User: The target is DNA polymerase III subunit chi.

Target sequence: MTKIEFYSNVANKPDLLTGLVERALLKLRQVTVFVEDIASAAQTSQWLWQQQASSFLPHVVANHEHATKTPVIIVCKNNTLGKADSVTQDELLINLTTQEPPFFSRFTHLVEMVGDDESDKQNGRLRYKFYRDRGYEIQHIDYAKQAEQTLTALSAE

Starting binder: QTLLEKFRNFLRMYKKRAEGSPRSQKIVDEAEKDIEKAAKDAKSEEEFREKLLTFFTEFFQKMRDEKRNQ

Predicted structure:
Amino acid sequence: MTKIEFYSNVANKPDLLTGLVERALLKLRQVTVFVEDIASAAQTSQWLWQQQASSFLPHVVANHEHATKTPVIIVCKNNTLGKADSVTQDELLINLTTQEPPFFSRFTHLVEMVGDDESDKQNGRLRYKFYRDRGYEIQHIDYAKQAEQTLTALSAE
Amino acid sequence: QTLLEKFRNFLRMYKKRAEGSPRSQKIVDEAEKDIEKAAKDAKSEEEFREKLLTFFTEFFQKMRDEKRNQ
Repeated sequence: MTKIEFYSNVANKPDLLTGLVERALLKLRQVTVFVEDIASAAQTSQWLWQQQASSFLPHVVANHEHATKTPVIIVCKNNTLGKADSVTQDELLINLTTQEPPFFSRFTHLVEMVGDDESDKQNGRLRYKFYRDRGYEIQHIDYAKQAEQTLTALSAE
Repeated sequence: QTLLEKFRNFLRMYKKRAEGSPRSQKIVDEAEKDIEKAAKDAKSEEEFREKLLTFFTEFFQKMRDEKRNQ
């Protein structure tokens, strides 16, 4: 059953994203990053290449020639219109959209992140309720406090 | 930092994780040689990035296969 980490107060989503991806790669875990559209995919790709000067986070957008082999893939909500086959992984899913990924239960771990924006908080509350009402295990992580403390239990494992 | 230096750093971190596994150490050593050769041979940053993506994907798969065998 999918384990869900729900990050709140994420003022800098690119920092959290790139940190999660780096740690996953060091543990030999595949990562799927789910985004709204092509523009969001391009922005996410730029973050993975450039956000942290010392990080090496190679990736492709799904439907790329190498997507089935590549450890980190970006999947667009628009490009998943009825095509479950474009989601080839089952390990770590990172949701950067406003809604629950329809295929999230395929993954062993799901990361949700909610920023400071009120609209994002409202959408985040709806996603949190969705998972809770269905009996998923949710670990709530206050990212602002995490920046002042040790890594979360998930980061350690 | 250059893309090459980033990959070198990643492999260094992984090499520490591979202590006690001669097979894993060999995989890291081979990847280090591959990226240095690609850096000498590549004619553009775009070509270099494409080669590094291929090498990283191969490295990652080899390490996962080795972990399953442990």

Every structure and binding outcome here is computed, not measured.

The first binder mutant has methionine in place of Phe56, which touches target Leu25, Phe56, Pro58 and Pro71, and histidine in place of Arg64, which hydrogen-bonds to the target's Leu28 backbone, meets its Gln30 and forms a salt bridge with its Glu91. Would adopting it improve predicted binding?

Reply: No, it is a large predicted setback, so the starting binder remains the incumbent, the design each mutant builds on and is compared with. Methionine keeps only target Phe56 and Pro58, and histidine just grazes target Leu28 and Glu91. Lost packing and lost charge pairing probably both contribute.

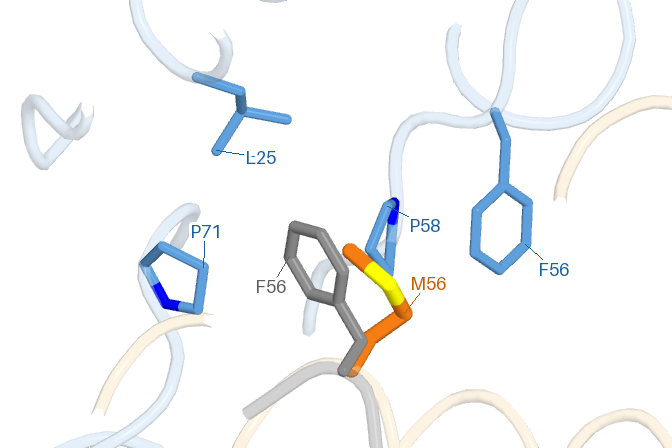
Methionine (orange) in place of binder Phe56 (gray), with target Leu25, Phe56, Pro58 and Pro71 (blue). Here and below, any dashes link polar atoms that lie close in one sampled model; the description keeps to bonds found in a majority of the models.

User: Does tyrosine in place of that same binder Phe56 strengthen modelled binding, together with arginine in place of Gln1, which brushes target Ala53?

Reply: No, modelled binding weakens. Arginine also merely brushes Ala53. Tyrosine loses target Leu25, suggesting that its hydroxyl fits this nonpolar patch poorly.

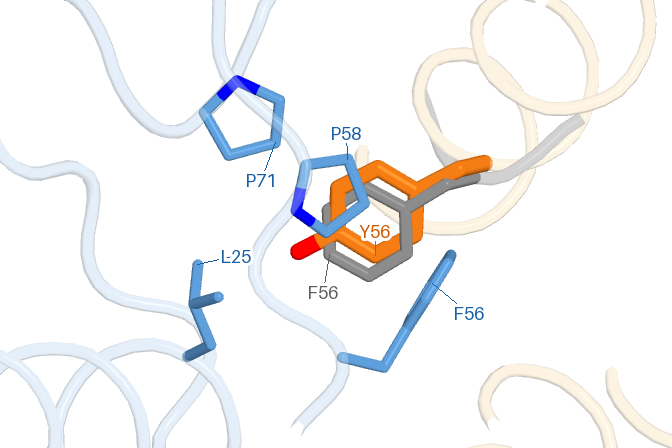
Tyrosine in place of binder Phe56, with target Leu25, Phe56, Pro58 and Pro71.

User: Say what happens with serine in place of Gln1, aspartate in place of the salt-bridging Arg64, and leucine in place of Phe7, which rests against target Phe56.

Reply: The predicted interaction loosens greatly. Serine bonds to the target's Ala53 backbone and leucine keeps target Phe56, but aspartate finds no lasting partner. Being short and negative, it probably cannot replace arginine opposite target Glu91.

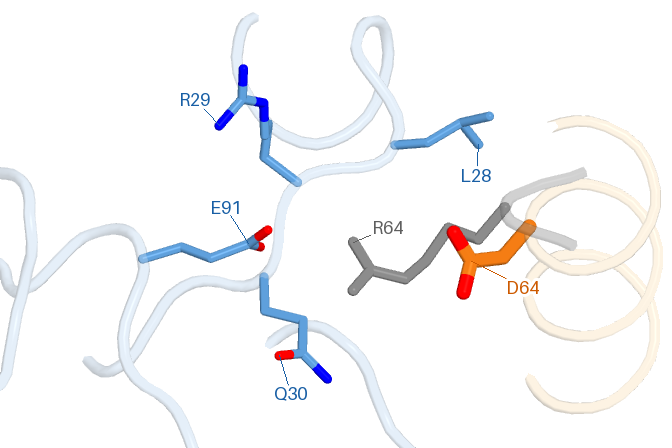
Aspartate in place of binder Arg64, with target Leu28, Gln30 and Glu91.

User: Do tryptophan in place of Phe7 and isoleucine in place of Phe56, both neighbours of the target's Phe56, give better predicted affinity than the incumbent's?

Reply: No, predicted affinity is poorer. Tryptophan adds a bond to the target's Phe56 backbone, but isoleucine holds only target Pro58, and binder Leu3 and Lys6 lose their links to target Trp49. These losses seem to outweigh new polar contacts elsewhere.

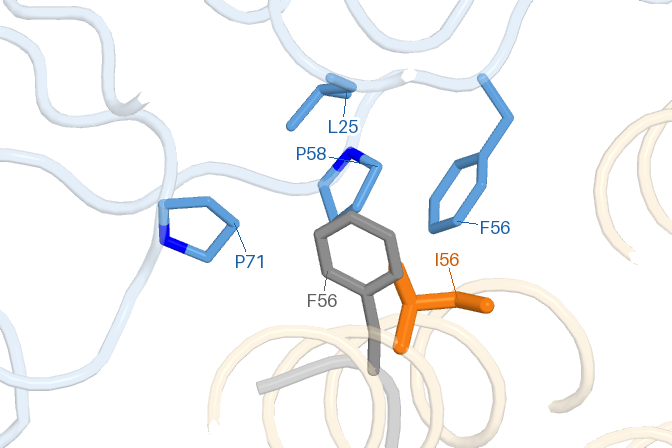
Isoleucine in place of binder Phe56, with target Leu25, Phe56, Pro58 and Pro71.

User: Take methionine in place of Leu3, which touches target Trp49; arginine in place of Met13, which skims target Glu22 and Leu26; and phenylalanine in place of Thr57, which meets target Lys69 and Pro71. Can you tell me whether they damage the interface?

Reply: No, binding is expected to hold, though without a gain the incumbent stays. Methionine adds target Phe56, arginine pairs with target Glu22, and phenylalanine trades target Lys69 for Thr70. The contacts don't explain why nothing improves.

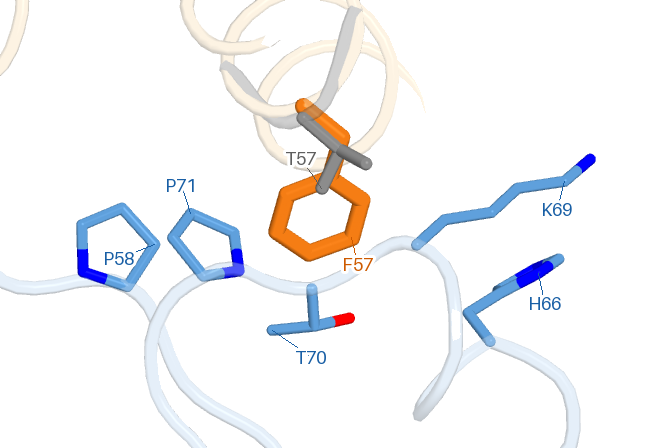
Phenylalanine in place of binder Thr57, with target Lys69, Thr70 and Pro71.

User: Binder Tyr14 touches target Leu26 and Leu28, and binder Arg17 touches that same Leu26. Would arginine in place of Tyr14, glutamine in place of Arg17 and phenylalanine in place of Thr57 improve on the incumbent?

Reply: No, the prediction is a lateral change, which is not kept. Arginine adds a bond to the target's Leu26 backbone, glutamine hardly reaches that residue, and phenylalanine meets target Thr70 and Pro71. Gains and losses may cancel.

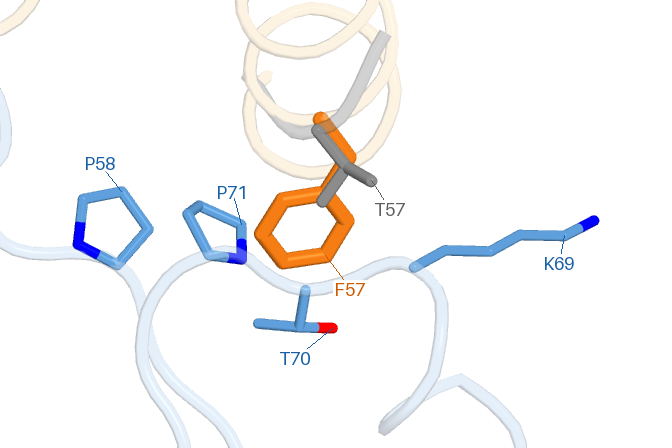
Phenylalanine in place of binder Thr57, with target Pro58, Thr70 and Pro71.

User: Does modelled binding strengthen with leucine in place of both Phe7 and Phe56, which adjoin target Phe56, and histidine in place of Arg49, which lies against target Trp49?

Reply: No, it is predicted to weaken. Binder Leu7 keeps its contact, but histidine only skims Trp49, and binder Leu56 misses target Leu25 and Pro71. Leucine seems too small to span that patch.

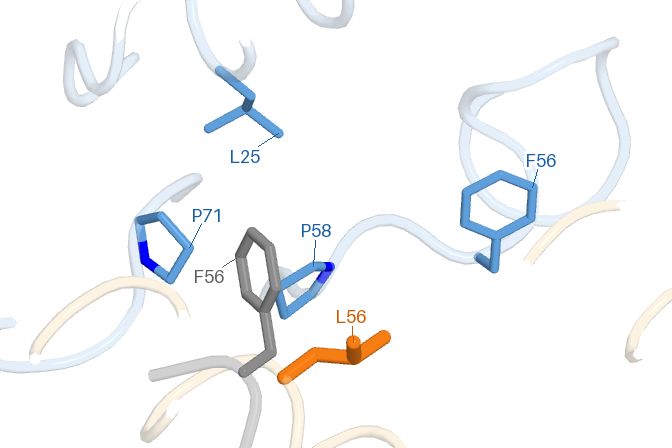
Leucine in place of binder Phe56, with target Leu25, Phe56, Pro58 and Pro71.

User: Say what comes of glutamate in place of Arg64, the partner of target Glu91, with arginine in place of Lys67, which touches target Leu28.

Reply: The modelled interaction loosens sharply. The new arginine preserves the Leu28 contact, while glutamate sets a negative charge beside Glu91. Attraction turned into repulsion is the likely cause.

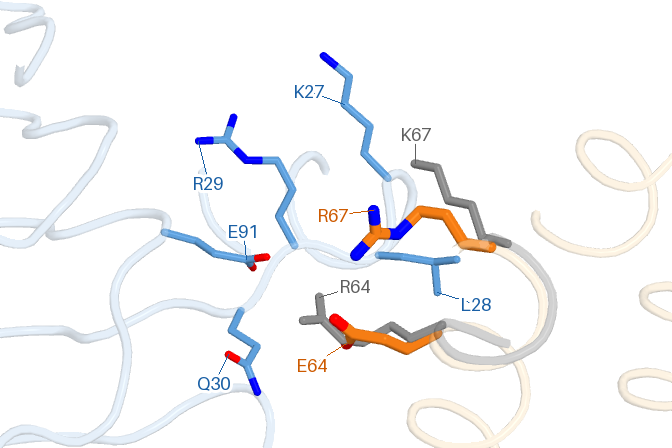
Glutamate in place of binder Arg64 and arginine in place of Lys67, with target Leu28 and Glu91.

User: Binder Lys6 bonds to the target's Trp49 backbone and touches its Ala53, Ser55 and Phe56. Binder Phe60 covers target Leu25, Leu28, Arg29 and Pro71. Does leucine in place of each, with methionine in place of Arg49, give better predicted affinity?

Reply: No, predicted affinity is far poorer. Methionine retains the contact with target Trp49, but binder Leu6 loses the hydrogen bond and binder Leu60 reaches only Pro71. Either loss could matter.

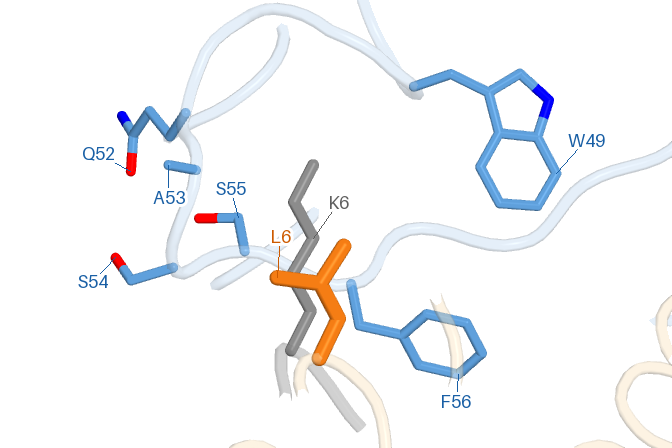
Leucine in place of binder Lys6, with target Trp49, Ala53, Ser54 and Ser55.

User: Do arginine in place of Lys6, which bonds to target Trp49, and phenylalanine in place of Tyr14, beside target Leu26 and Leu28, damage the interface?

Reply: No, binding is predicted to benefit, and this mutant becomes the incumbent. Arginine bonds to the target backbone at Trp49, Ala53 and Ser55, while phenylalanine keeps the leucine contacts. Arginine's broad, hydrogen-donating tip plausibly suits the backbone oxygens there, though neither mutation is tested alone.

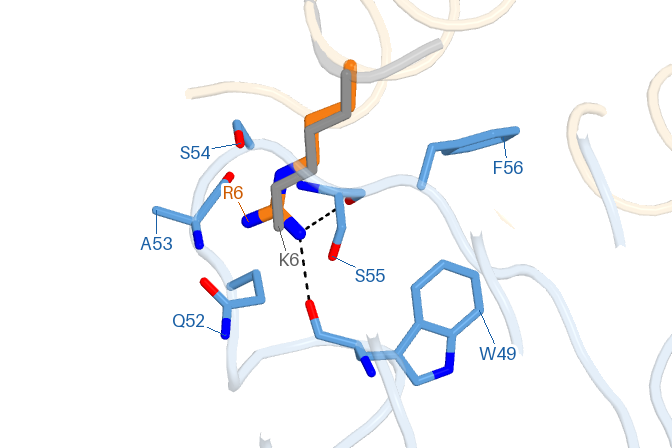
Arginine in place of binder Lys6, with target Trp49, Ala53, Ser55 and Phe56.

User: Next come leucine in place of Phe10, now touching target Leu25 and Phe56; lysine in place of Met13, on target Leu26; and serine in place of Arg49, on target Trp49. Would swapping the incumbent for this mutant help?

Reply: Yes, it is a predicted improvement, and all three mutations carry forward. Lysine keeps Leu26 and forms a salt bridge with target Glu22. Leucine retains target Phe56, binder Phe14 picks up Leu25, and serine makes no stable contact. Charge pairing and repacking may work together, since the earlier mutant with arginine at 13 makes the same bridge without a gain.

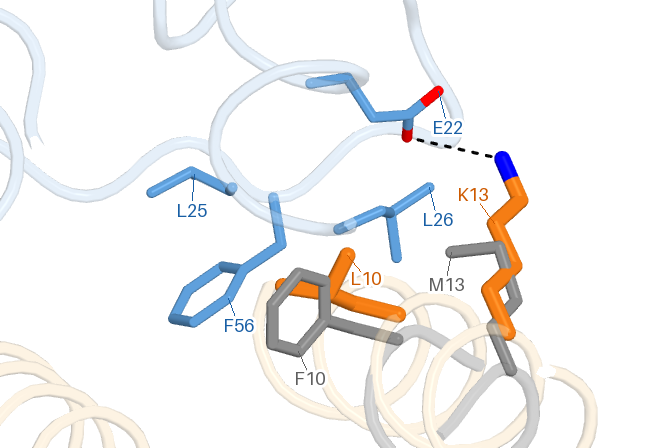
Leucine in place of binder Phe10 and lysine in place of Met13, with target Glu22, Leu25, Leu26 and Phe56.

User: Does modelled binding strengthen with tyrosine in place of Phe7, on target Phe56; tryptophan in place of Phe14, on target Leu25, Leu26 and Leu28; and tyrosine in place of Leu53, on target Val60?

Reply: No, it is predicted to get much weaker. Binder Tyr7 keeps its partner and binder Tyr53 gains contacts, including a hydrogen bond to target Thr70, but tryptophan loses Leu25. The added bulk may disturb how the helices sit.

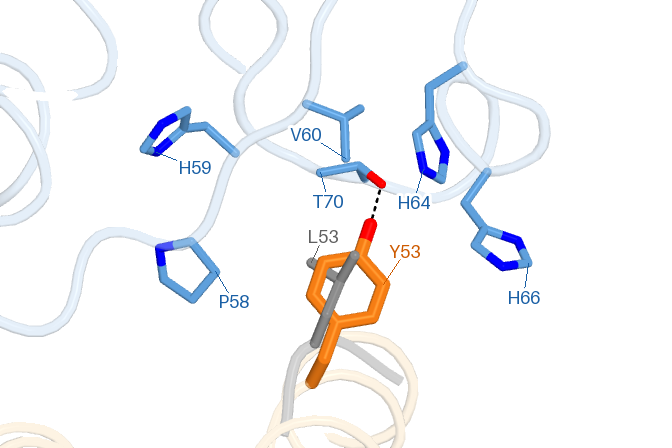
Tyrosine in place of binder Leu53, with target Pro58, Val60, His66 and Thr70.

User: Say what follows from methionine in place of Leu10, on target Phe56, with tryptophan in place of Phe14 and aspartate in place of Phe60, which share target Leu25 and Leu28.

Reply: The computed interaction loosens. Methionine adds target Glu22 and Leu26, and tryptophan bonds to the Leu25 backbone but leaves Leu28. Aspartate retains only target Pro71, and a small charged group probably covers this largely nonpolar surface badly.

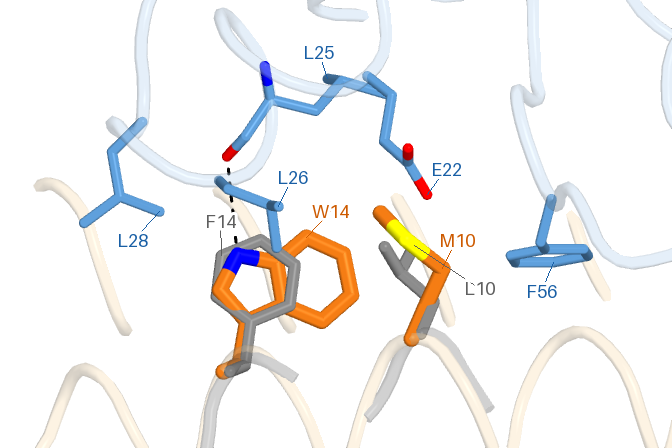
Tryptophan in place of binder Phe14 and methionine in place of Leu10, with target Leu25, Leu26, Leu28 and Phe56.

User: Is predicted affinity better with leucine in place of that same Phe60 and lysine in place of Arg17, which now bonds to the target's Leu26 backbone?

Reply: No, predicted affinity is poorer. Lysine touches Leu26 without the hydrogen bond, and leucine again keeps only target Pro71. Preserving charge or greasiness is apparently not enough when shape changes.

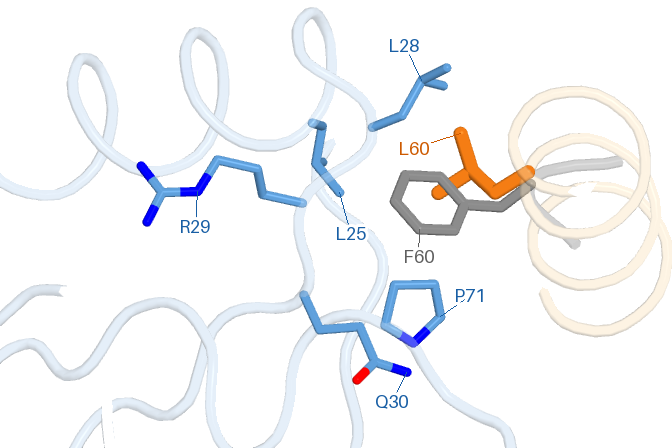
Leucine in place of binder Phe60, with target Leu25, Leu28, Arg29 and Pro71.

User: Can you tell me whether the interface is harmed by isoleucine in place of Arg6, bonded to target Trp49 and Ala53, and tryptophan in place of Arg17, bonded to target Leu26?

Reply: Yes, binding is expected to suffer badly. Isoleucine only grazes Ala53, tryptophan only grazes Leu26, and binder Leu10 and Leu52 come off target Phe56. The arginines' bonds to the backbone may steady the surrounding packing.

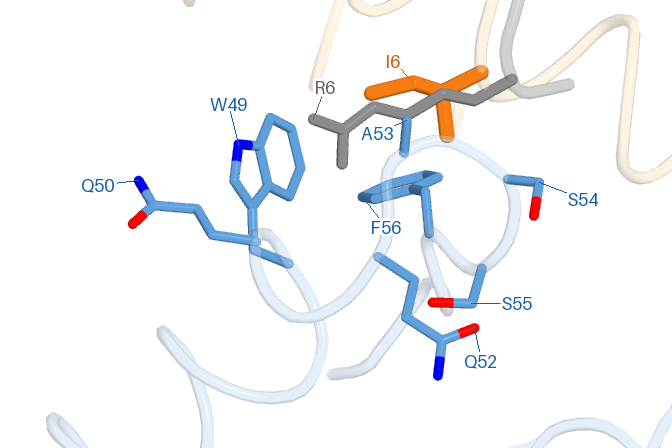
Isoleucine in place of binder Arg6, with target Trp49, Ala53 and Phe56.

User: Would we improve on the incumbent with tryptophan in place of both Leu10 and Leu53, which touch target Phe56 and Val60 respectively, and asparagine in place of Arg64, paired with target Glu91?

Reply: No, a major setback is predicted. Binder Trp10 keeps its partner and binder Trp53 spreads onto target Pro58, His59 and Thr70, but asparagine scarcely reaches target Leu28. The missing salt bridge and backbone bond probably hurt, as may binder Phe14 and Phe56 leaving target Leu25.

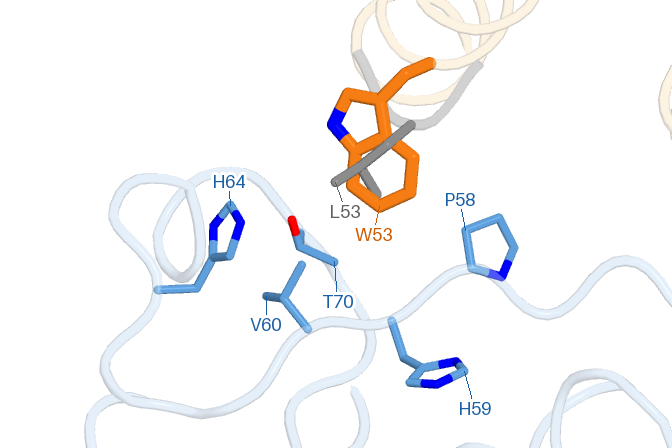
Tryptophan in place of binder Leu53, with target Pro58, His59, Val60 and Thr70.

User: Do tyrosine in place of Asn9, which brushes target Ser54, and phenylalanine in place of Lys13, which meets target Glu22 and Leu26, strengthen modelled binding?

Reply: No, modelled binding weakens. Tyrosine has no consistent partner, and phenylalanine keeps Leu26 but cannot pair with Glu22. Binder Leu10, Phe14 and Arg17 also lose contacts, so the bridge may help position their helix.

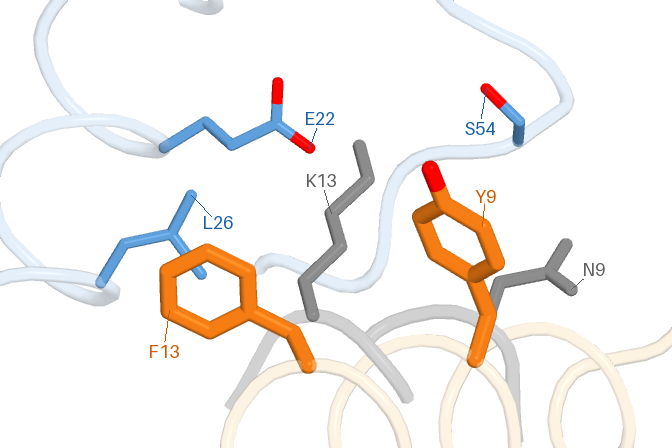
Phenylalanine in place of binder Lys13 and tyrosine in place of Asn9, with target Glu22, Leu26 and Ser54.

User: Say what happens with methionine in place of Gln1, now against target Ser54, and asparagine in place of Phe7, against target Phe56.

Reply: The predicted interaction loosens. Methionine settles on nothing, and binder Arg17 loses its backbone bond. Asparagine still meets target Phe56, but a small polar group is probably a poorer partner for that ring.

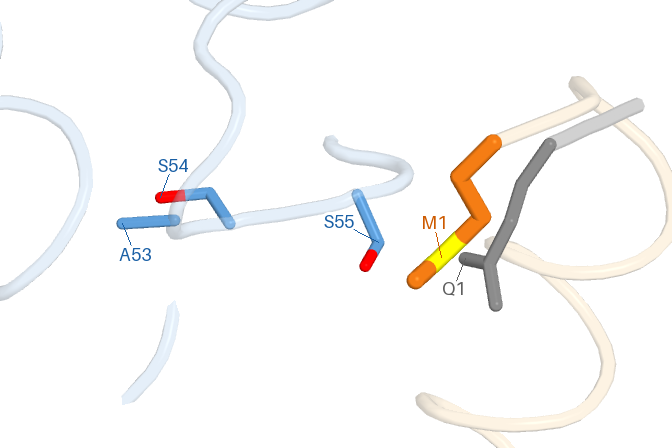
Methionine in place of binder Gln1, with target Ala53, Ser54 and Ser55.

User: Consider phenylalanine in place of Leu3, on target Trp49 and Phe56; lysine in place of Arg17, bonded to target Leu26; and alanine in place of Leu53, on target Val60. Does predicted affinity beat the incumbent's?

Reply: No, predicted affinity is poorer. Phenylalanine keeps the same partners, lysine again lacks the hydrogen bond, and alanine hardly reaches Val60. Either loss could account for the decline.

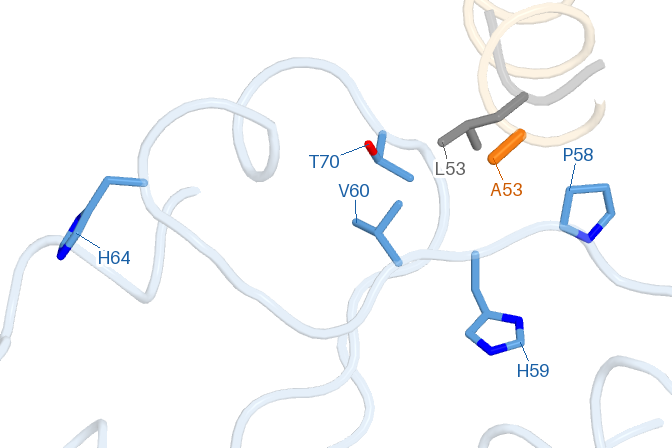
Alanine in place of binder Leu53, with target Pro58, His59 and Val60.

User: Which design comes out best, and what does this target want from a binder?

Reply: The best has arginine in place of Lys6, leucine in place of Phe10, lysine in place of Met13, phenylalanine in place of Tyr14 and serine in place of Arg49. It is predicted to bind far better than the start, with a confidently modelled interface.

Final binder: QTLLERFRNLLRKFKKRAEGSPRSQKIVDEAEKDIEKAAKDAKSEEEFSEKLLTFFTEFFQKMRDEKRNQ

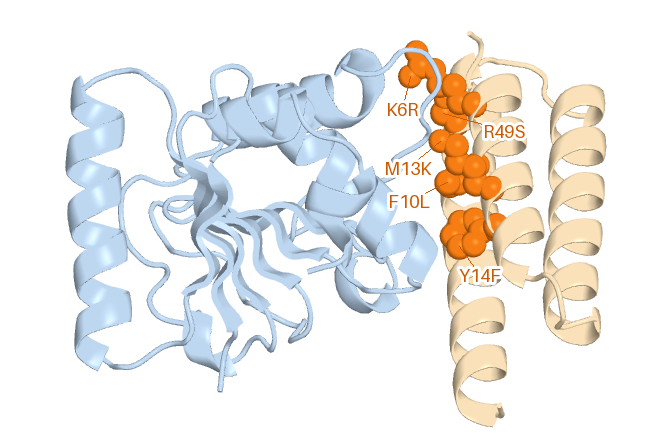
The whole final complex, with the target pale blue, the binder pale orange and side chains that differ from the start as orange spheres.

Because mutations always come in groups, preferences at single positions are inferences. The predictions favor a nonpolar core, with phenylalanines at binder positions 56 and 60 covering target Leu25, Leu28, Phe56, Pro58 and Pro71. Binder Leu3, Phe7, Leu10 and Leu52 surround target Phe56, while binder Phe14 lies across target Leu25, Leu26 and Leu28.

Around that core, they favor long, positive side chains on the binder: arginines at 6 and 17 to hydrogen-bond to the target backbone, lysine at 13 facing target Glu22, and arginine at 64 linking the target's Leu28 backbone and Glu91. Every mutant lacking binder Arg64 fares far worse.

The predictions argue against an acid at binder position 64, aliphatic residues at 6, smaller side chains at 56 or 60, and even an added hydroxyl at 56. Mutants with large aromatics at 53 also do poorly despite touching more of the target there, so extra contact seems no substitute for keeping the core and its polar anchors in place.